# Editing a minibinder against a fungal fucose-specific lectin

The starting design is an 87-residue minibinder that rests its third helix and the following loop against the fucose-specific lectin of Mycena sanguinolenta. The structures and binding effects described here are computed, so they are plausible estimates rather than measurements.

Target sequence: MAAVLSSTYLGAGAAGIQLDNGDTRIYYQDADGAIYQIGGMGSPVSGTKYSPGLKALLVPADKVRVNTPLAVTAWGGFNEIRLYYIDRNNQIHELCYGFAGNFVPGALDNMNYKAAPNSGLLYAFSTPQGGRVGFQSADAPGVITEAQILQGGSWSTAKLA

Starting binder sequence: MKELAKKLVKKLKEKGYSKEEIKESLKKALEAYNKHGLKFVKKVDEETKKFLIALYSAMSQEGVFEGEPEKNLAKILEEMIKVLEEE

Predicted starting complex, target first:
């Protein structure tokens, strides 16, 4: 198998979710810098059998920062997925997946939130009531910045401790 | 619900859809959804599928975080049709 990850730059990002029934989605930055989804069925103890039909290119390499962190959250099983990554301008991006069957950019992209250069800090949580995305911001890199949105509202930020 | 429906109609018009195009696509989508449930996107023509991608994009821009949006989808489609009929 040809190399999927870079052997020359370490710290390529990945994030994954497995449901209680073993259904699995993994998101990773490949050797060229693009973000892919892979998925399949597995168990918590025996690993995932990947399905070729769940492999998808999500973000071309020229749109993604080298060594982006990745954060993913889902709800309603995989009815809704949110994926977060950092672009070449250090902007935090959001991809949304739902009933239409395609990932589309989310409202977070309109906020132009910037991570500190080379920061690997990125986490995300979502519920039916809203979402939160944590990152290390360019303007206050000594603290965690959390972008927050309530269902139906607009993104805003707060600094954690 | 009515306020969300108004915002979604507005965003679709901003994307270049006419009132008539939105109404037609919503009716086709609602019919397919009522008949096929969650798999309805596979049962509509390519024009309606493109519309549904645009609709989901609009919903994402409005910060929709419904845990089971498919349970509310028919209601949203119906409200959007009502909004257009009241114009």
């Amino acid at each position: 198998m040809a190399a999927v990850l870079s052997s020359t730059y370490l710290g390529a990002g990945a994030a994954g979710i497995q449901l209680d029934n073993g259904d699995t989605r993994i998101y990773y930055q490949d050797a060229d810098g693009a973000i892919y989804q892979i998925g399949g069925m597995g168990s918590p103890v025996s690993g995932t059998k990947y399905s070729p039909g769940l492999k998808a290119l999500l973000v071309p390499a020229d749109k993604v920062r080298v060594n982006t962190p990745l954060a993913v959250t889902a709800w309603g099983g995989f009815n809704e997925i949110r994926l977060y990554y950092i672009d070449r301008n250090n902007q935090i991006h959001e991809l949304c997946y739902g009933f239409a069957g395609n990932f589309v950019p989310g409202a977070l992209d309109n906020m132009n939130y910037k991570a500190a250069p080379n920061s690997g800090l990125l986490y995300a949580f979502s519920t039916p009531q809203g979402g939160r995305v944590g990152f290390q911001s360019a303007d206050a890199p000594g603290v965690i910045t959390e972008a927050q949105i309530l269902q139906g509202g607009s993104w805003s930020t707060a600094k954690l401790a | 619900m009515k306020e969300l429906a108004k915002k979604l109609v507005k965003k679709l018009k901003e994307k270049g859809y006419s009132k008539e195009e939105i109404k037609e696509s919503l009716k086709k989508a609602l019919e397919a959804y009522n008949k096929h449930g969650l798999k309805f996107v596979k049962k509509v023509d390519e024009e309606t599928k493109k519309f549904l991608i645009a609709l989901y994009s609009a919903m994402s821009q409005e910060g929709v975080f419904e845990g089971e949006p498919e349970k509310n989808l028919a209601k949203i489609l119906e409200e959007m049709i009502k909004v257009l009929e009241e114009e």

From the binder's third helix, Tyr56 lies along target residues Cys96 to Phe99, and Gln61 reaches target Asn110. Binder loop residues 63 to 66 run past target Trp75, Arg82 and Gln151. Throughout, residues numbered up to 73 are the binder's, and those from 75 upward are the target's.

## Step 1: Y56F, V64F and F65Q

Tyr56 hydrogen-bonds to target Glu80, Arg82 and the backbone of Tyr97 and Gly98. Val64 bonds to Arg82 through its backbone, and Phe65 nestles among Trp75, Ser126, Gly130, Gly131, Ile149 and Gln151.

For this variant, the predicted strength of binding shrinks sharply, and no reliable pose emerges. Losing both the tyrosine hydroxyl and the ring at 65 may be responsible, but the three edits cannot be separated.

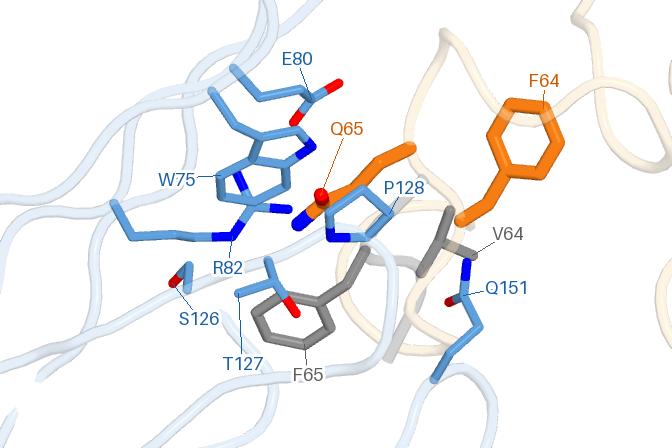
F65Q and V64F, laid onto the earlier design's pose near target Trp75, Arg82 and Gln151, with old side chains gray, new ones orange and target residues blue. Here and below, any dashes link polar atoms that lie close in one sampled model; the text follows the consensus of the predictions, so the two can differ.

## Step 2: Q61S

Gln61 hydrogen-bonds to target Asn110 and the backbone of Pro105 and Gly106, and leans on Ala107.

Predicted affinity after Q61S stands below that of the starting design. Serine only grazes Ala107, probably being too short to reach the glutamine's partners. The binder's loop gains two hydrogen bonds, but Phe65 loses part of its packing.

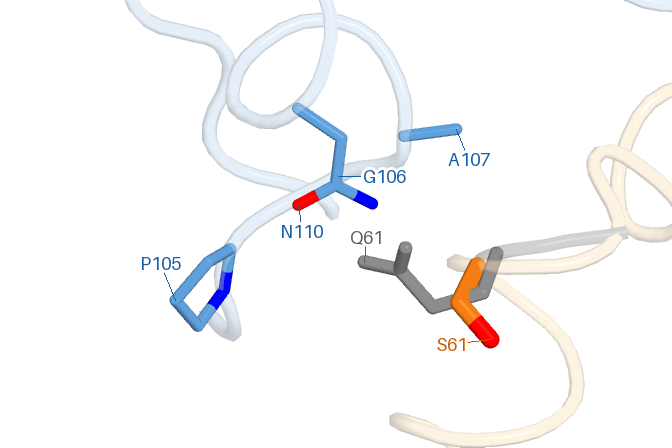
Q61S beside target Pro105, Gly106, Ala107 and Asn110.

## Step 3: Y56M, E66A and P69G

Besides its hydrogen bonds, Tyr56 covers target Cys96 to Phe99 and Val104. The Glu66 backbone bonds to Trp75, and Pro69 rests on Glu80.

It seems from the prediction that these edits are unfavorable to binding. Met56 still covers much of the surface but makes none of the tyrosine's hydrogen bonds. Ala66 only brushes Glu80, and Gly69 has no lasting contact. Any of these losses could contribute.

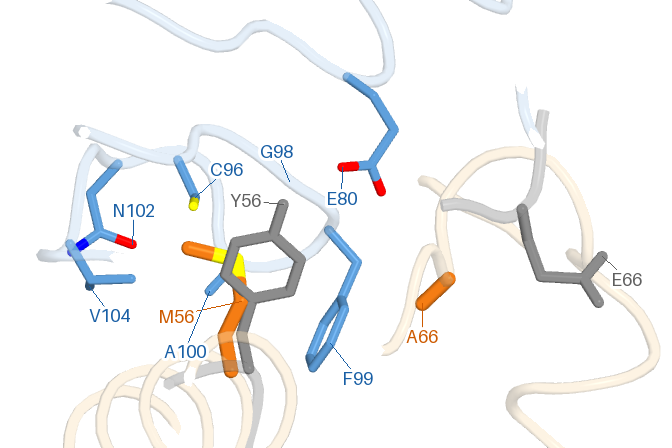
Y56M and E66A with target Glu80, Cys96, Phe99 and Val104.

## Step 4: M59K, E62D and L73K

Met59 and Leu73 both press on target Phe99, while Glu62 skims Gly152 and Gly153.

Relative to the starting design, this trio is predicted to strongly disfavor complex formation, and the binder cannot be placed with confidence. Two charged lysines probably make poor neighbors for the hydrophobic Phe99 ring, although E62D may share the blame.

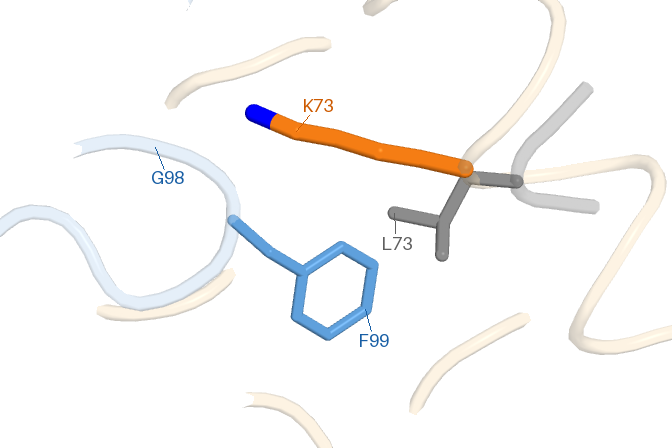
L73K near target Gly98 and Phe99.

## Step 5: E70Q

Glu70, in the binder's loop, hydrogen-bonds to target Asn79.

Grafting E70Q onto the starting design leaves its modelled grip on the target about the same. Gln70 trades the bond for packing against Asn79 and Phe99, which suggests that neither the bond nor the charge is essential. The edit is not kept.

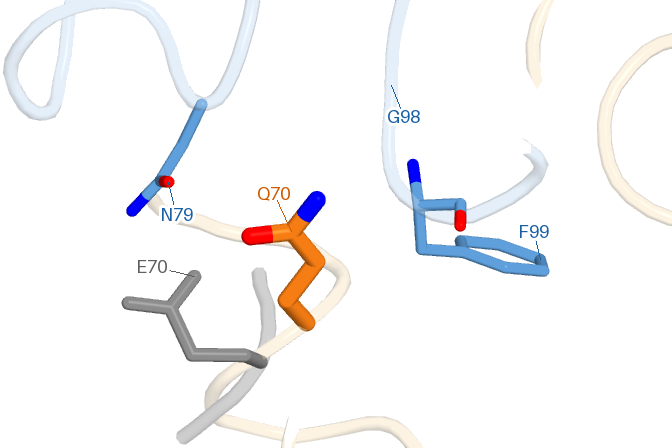
E70Q near target Asn79, Gly98 and Phe99.

## Step 6: Y56R, F65G and N72T

Tyr56 and Phe65 fill their separate patches, around target Gly98 and Trp75 respectively. Asn72 has no stable contact with the target.

For this variant, the computed strength of binding shrinks greatly, leaving no trustworthy pose. Removing both rings is a likely cause, and an arginine at 56 might also be repelled by target Arg82.

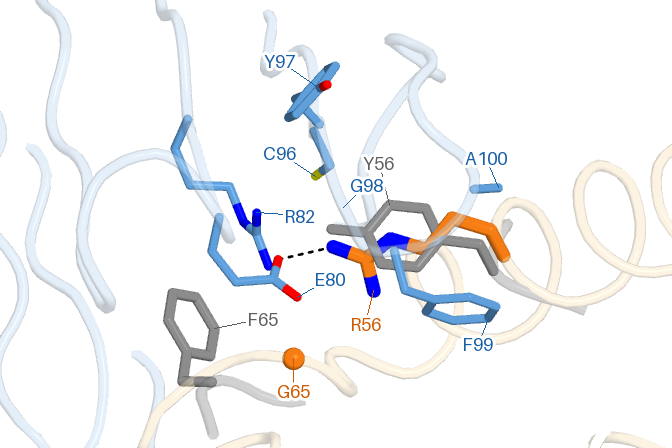
Y56R and F65G with target Glu80, Arg82 and Cys96 to Ala100.

## Step 7: F65R

Phe65 sits between target Trp75, Ile149 and the turn around Gly130, with its backbone bonded to Gln151.

Predicted affinity after F65R stands above that of the starting design. Arg65 packs against Trp75, Pro128, Gly130 and Gln151, and adds hydrogen bonds to Ser126 and the backbone of Thr127 and Gly130. Its flat, polar tip seems to suit a pocket lined with backbone groups, despite the like charge of nearby Arg82. This becomes the best design so far.

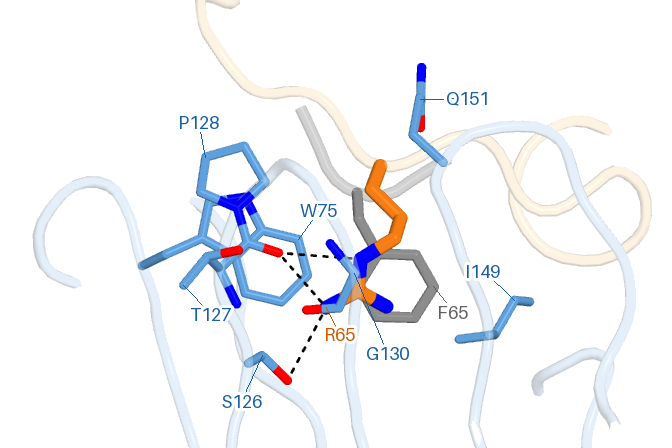
F65R among target Trp75, Ser126, Thr127, Pro128, Gly130 and Gln151.

## Step 8: K49M, E66P and L73F

Lys49 lightly touches target Ala100 and Asn102, Glu66 now only grazes Trp75 and Glu80, and Leu73 meets Phe99.

It seems that these edits, placed in the best design so far, are unfavorable to predicted binding. Yet Met49 packs against Ala100, Pro66 contacts Trp75 and Glu80, and Phe73 still meets Phe99. Although binder Ile53 leaves Asn102, the contacts offer no clear explanation.

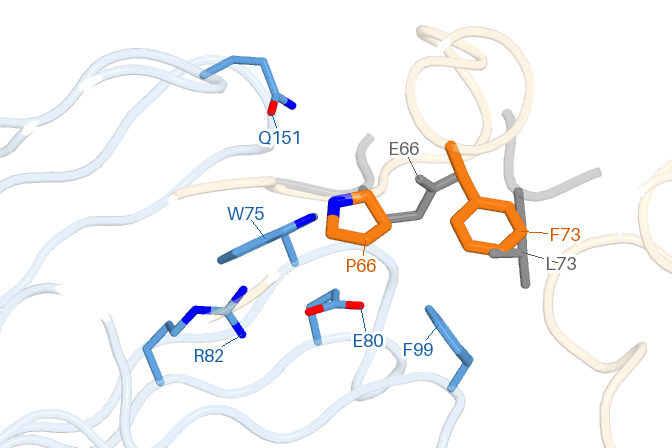
E66P and L73F near target Trp75, Glu80 and Phe99.

## Step 9: Q61D

Gln61 still bonds to target Asn110 and the backbone of Pro105 and Gly106.

Relative to the best design so far, Q61D seems to disfavor complex formation in the model. Aspartate makes only glancing contact with Ala107 and Asn110. Like serine, it probably lacks the reach, and it cannot donate hydrogen bonds to backbone carbonyls.

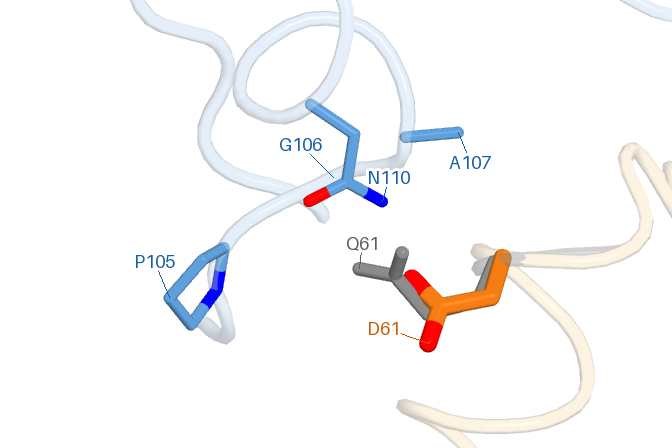
Q61D beside target Pro105, Gly106, Ala107 and Asn110.

## Step 10: V41I, Y56L and E66P

Val41 touches target Phe99 and Ala100, Tyr56 retains its hydrogen-bond network, and Glu66 skims Trp75 and Glu80.

Grafting these edits onto the best design so far greatly loosens its predicted grip. Ile41 keeps only Ala100, and Pro66 sits as in step 8. Leu56 packs on Gly98 to Ala100 and Val104 but makes no hydrogen bonds, which makes it a plausible, though unproven, culprit.

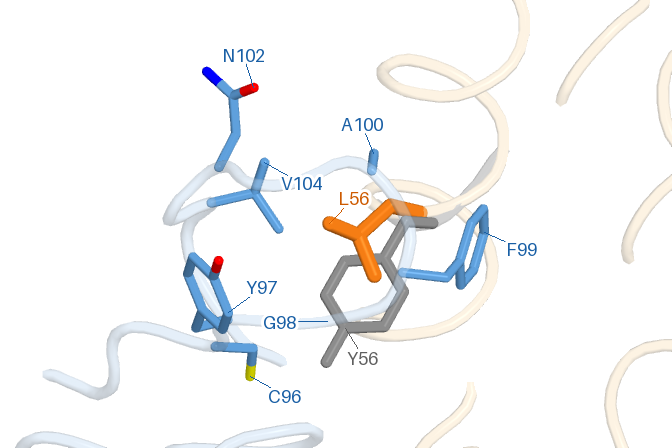
Y56L over target Cys96 to Ala100, Asn102 and Val104.

## Step 11: E66L

Glu66 makes only faint contact with target Trp75 and Glu80.

For the E66L variant, the predicted strength of binding grows. Leu66 reaches Phe99 and bonds to Trp75 through its backbone. Binder Ser60 gains a backbone bond to Ala107, while Gln61 loses its two bonds to the target backbone. The benefit probably comes from covering Phe99 and removing a negative charge beside Glu80. The edit joins F65R in the best design so far.

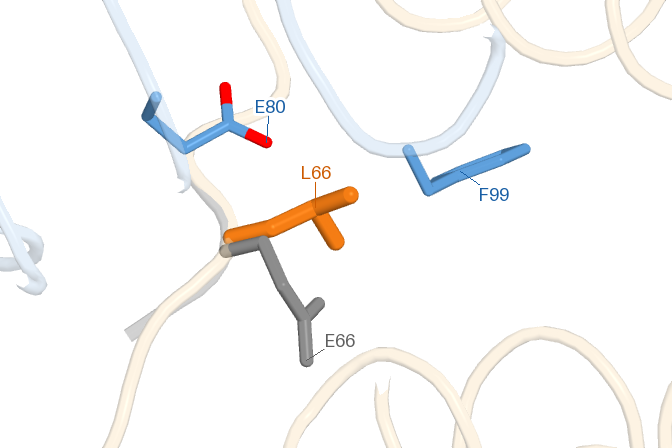
E66L beside target Glu80 and Phe99.

## Step 12: L38E

Leu38, in a binder loop, now rests against target Asn79.

Computed affinity after L38E stands roughly level with that of the best design so far. Glutamate replaces the packing with a hydrogen bond to Asn79, apparently an even exchange. Leu38 stays.

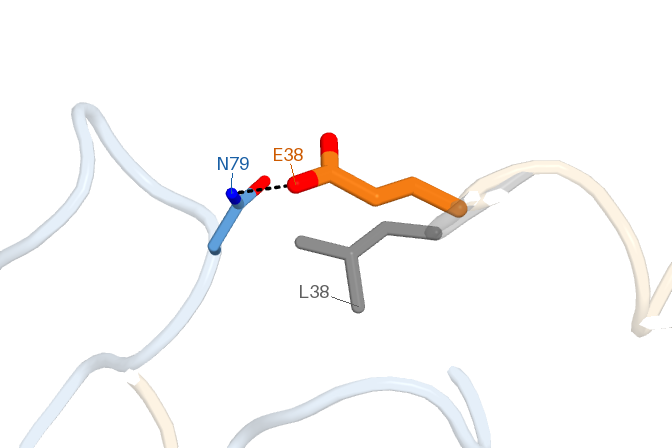
L38E next to target Asn79.

## Step 13: F40W, L52A and R65F

Phe40 and Leu52 both touch target Phe99. Arg65 occupies the Trp75 pocket, bonded to the backbone of Thr127 and Gly130.

It seems that these edits are together favorable to predicted binding. Trp40 and Ala52 both contact Phe99, and the smaller alanine may make room for the larger ring. The restored Phe65 fills its original pocket and also touches Pro128, while Gln61 regains three hydrogen bonds. No edit can be credited alone, so phenylalanine is not shown to beat arginine. All three are carried forward with E66L.

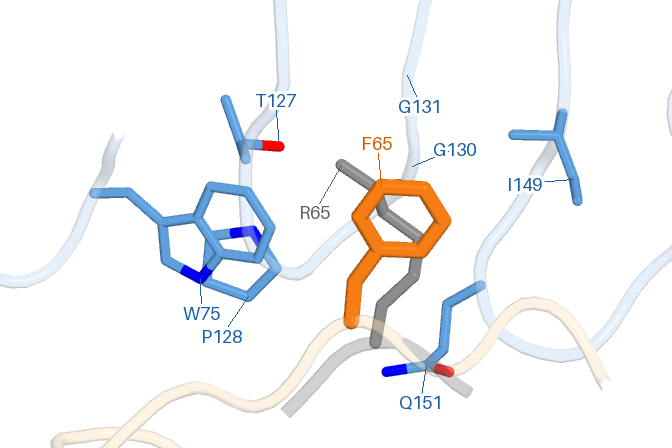
R65F among target Trp75, Pro128, Gly130, Ile149 and Gln151.

## Step 14: F65G

Phe65 packs against target Trp75, Pro128, Ile149 and their neighbors.

Relative to the best design so far, F65G is expected to disfavor complex formation. Glycine preserves the backbone bond to Gln151 but empties the pocket. Since both phenylalanine and arginine serve here, the site appears to reward a large side chain with a flat face.

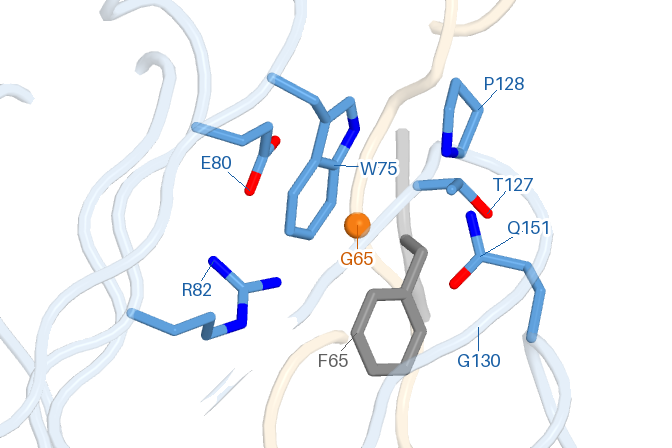
F65G near target Trp75, Pro128, Gly130 and Gln151.

## Step 15: Y56I

Tyr56 spans target Cys96 to Ala100 and Val104, with hydrogen bonds to Glu80, Arg82 and the strand backbone.

Grafting Y56I onto the best design so far severely loosens its predicted grip, and no dependable pose remains. This single edit isolates the tyrosine's importance. Isoleucine offers neither a broad ring nor a hydroxyl, and the site probably needs both.

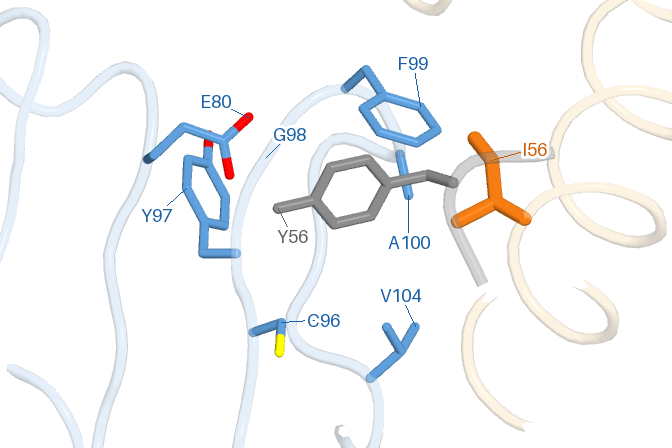
Y56I with target Glu80, Cys96 to Ala100 and Val104.

## Step 16: L66K

Leu66 lies against target Glu80 and Phe99, with its backbone bonded to Trp75.

For the L66K variant, the predicted strength of binding shrinks steeply. Lys66 keeps the Trp75 bond but leaves Phe99 for Gln151, close to positively charged Arg82. Binder Val64 also loses its bond to Arg82. Lost hydrophobic cover and charge repulsion probably act together, so Leu66 stays.

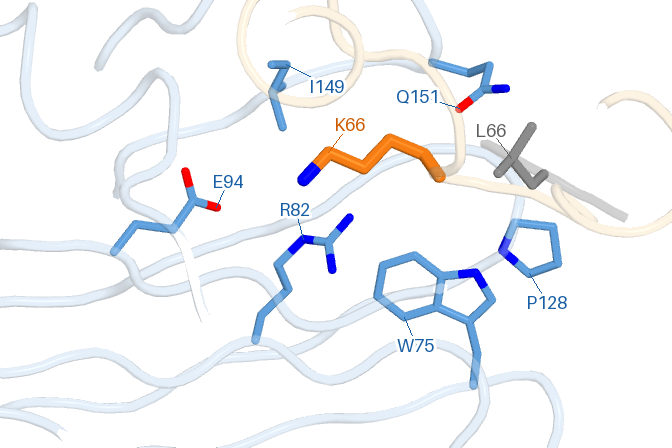
L66K, with the old binder laid onto the new pose, near target Trp75, Arg82 and Gln151.

## The final design and what the target wants

The best design overall comes from step 13 and differs from the start by F40W, L52A and E66L. Its interface is modelled with confidence, and its predicted binding is far stronger than the starting design's.

Final binder sequence: MKELAKKLVKKLKEKGYSKEEIKESLKKALEAYNKHGLKWVKKVDEETKKFAIALYSAMSQEGVFLGEPEKNLAKILEEMIKVLEEE

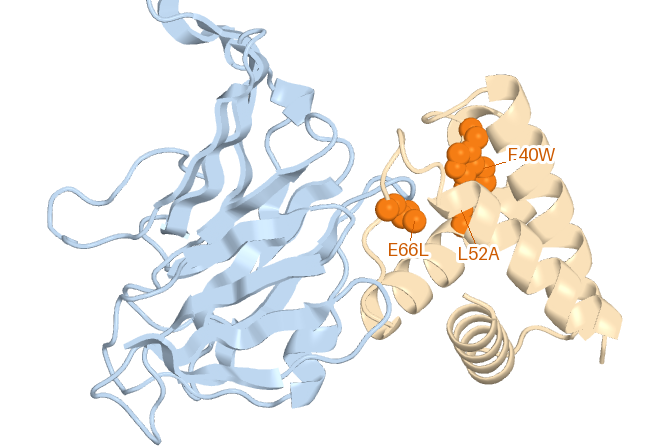
The whole final complex, with the target pale blue, the binder pale orange and side chains that differ from the start as orange spheres.

The predictions favor tyrosine at binder position 56, where it combines packing along the target strand with hydrogen bonds to Glu80 and Arg82. They favor a large, flat-faced residue at 65, phenylalanine or arginine, to fill the pocket beside Trp75, and glutamine at 61 to reach Asn110 and the neighboring backbone.

Target Phe99 appears to want a hydrophobic collar, supplied here by binder Trp40, Val41, Ala52, Leu55, Met59, Leu66 and Leu73. Binder positions 38 and 70 each tolerate the one substitution tried. The predictions argue against replacing Tyr56, shortening Gln61, emptying the pocket at 65, or putting lysine around Phe99, most clearly at 66.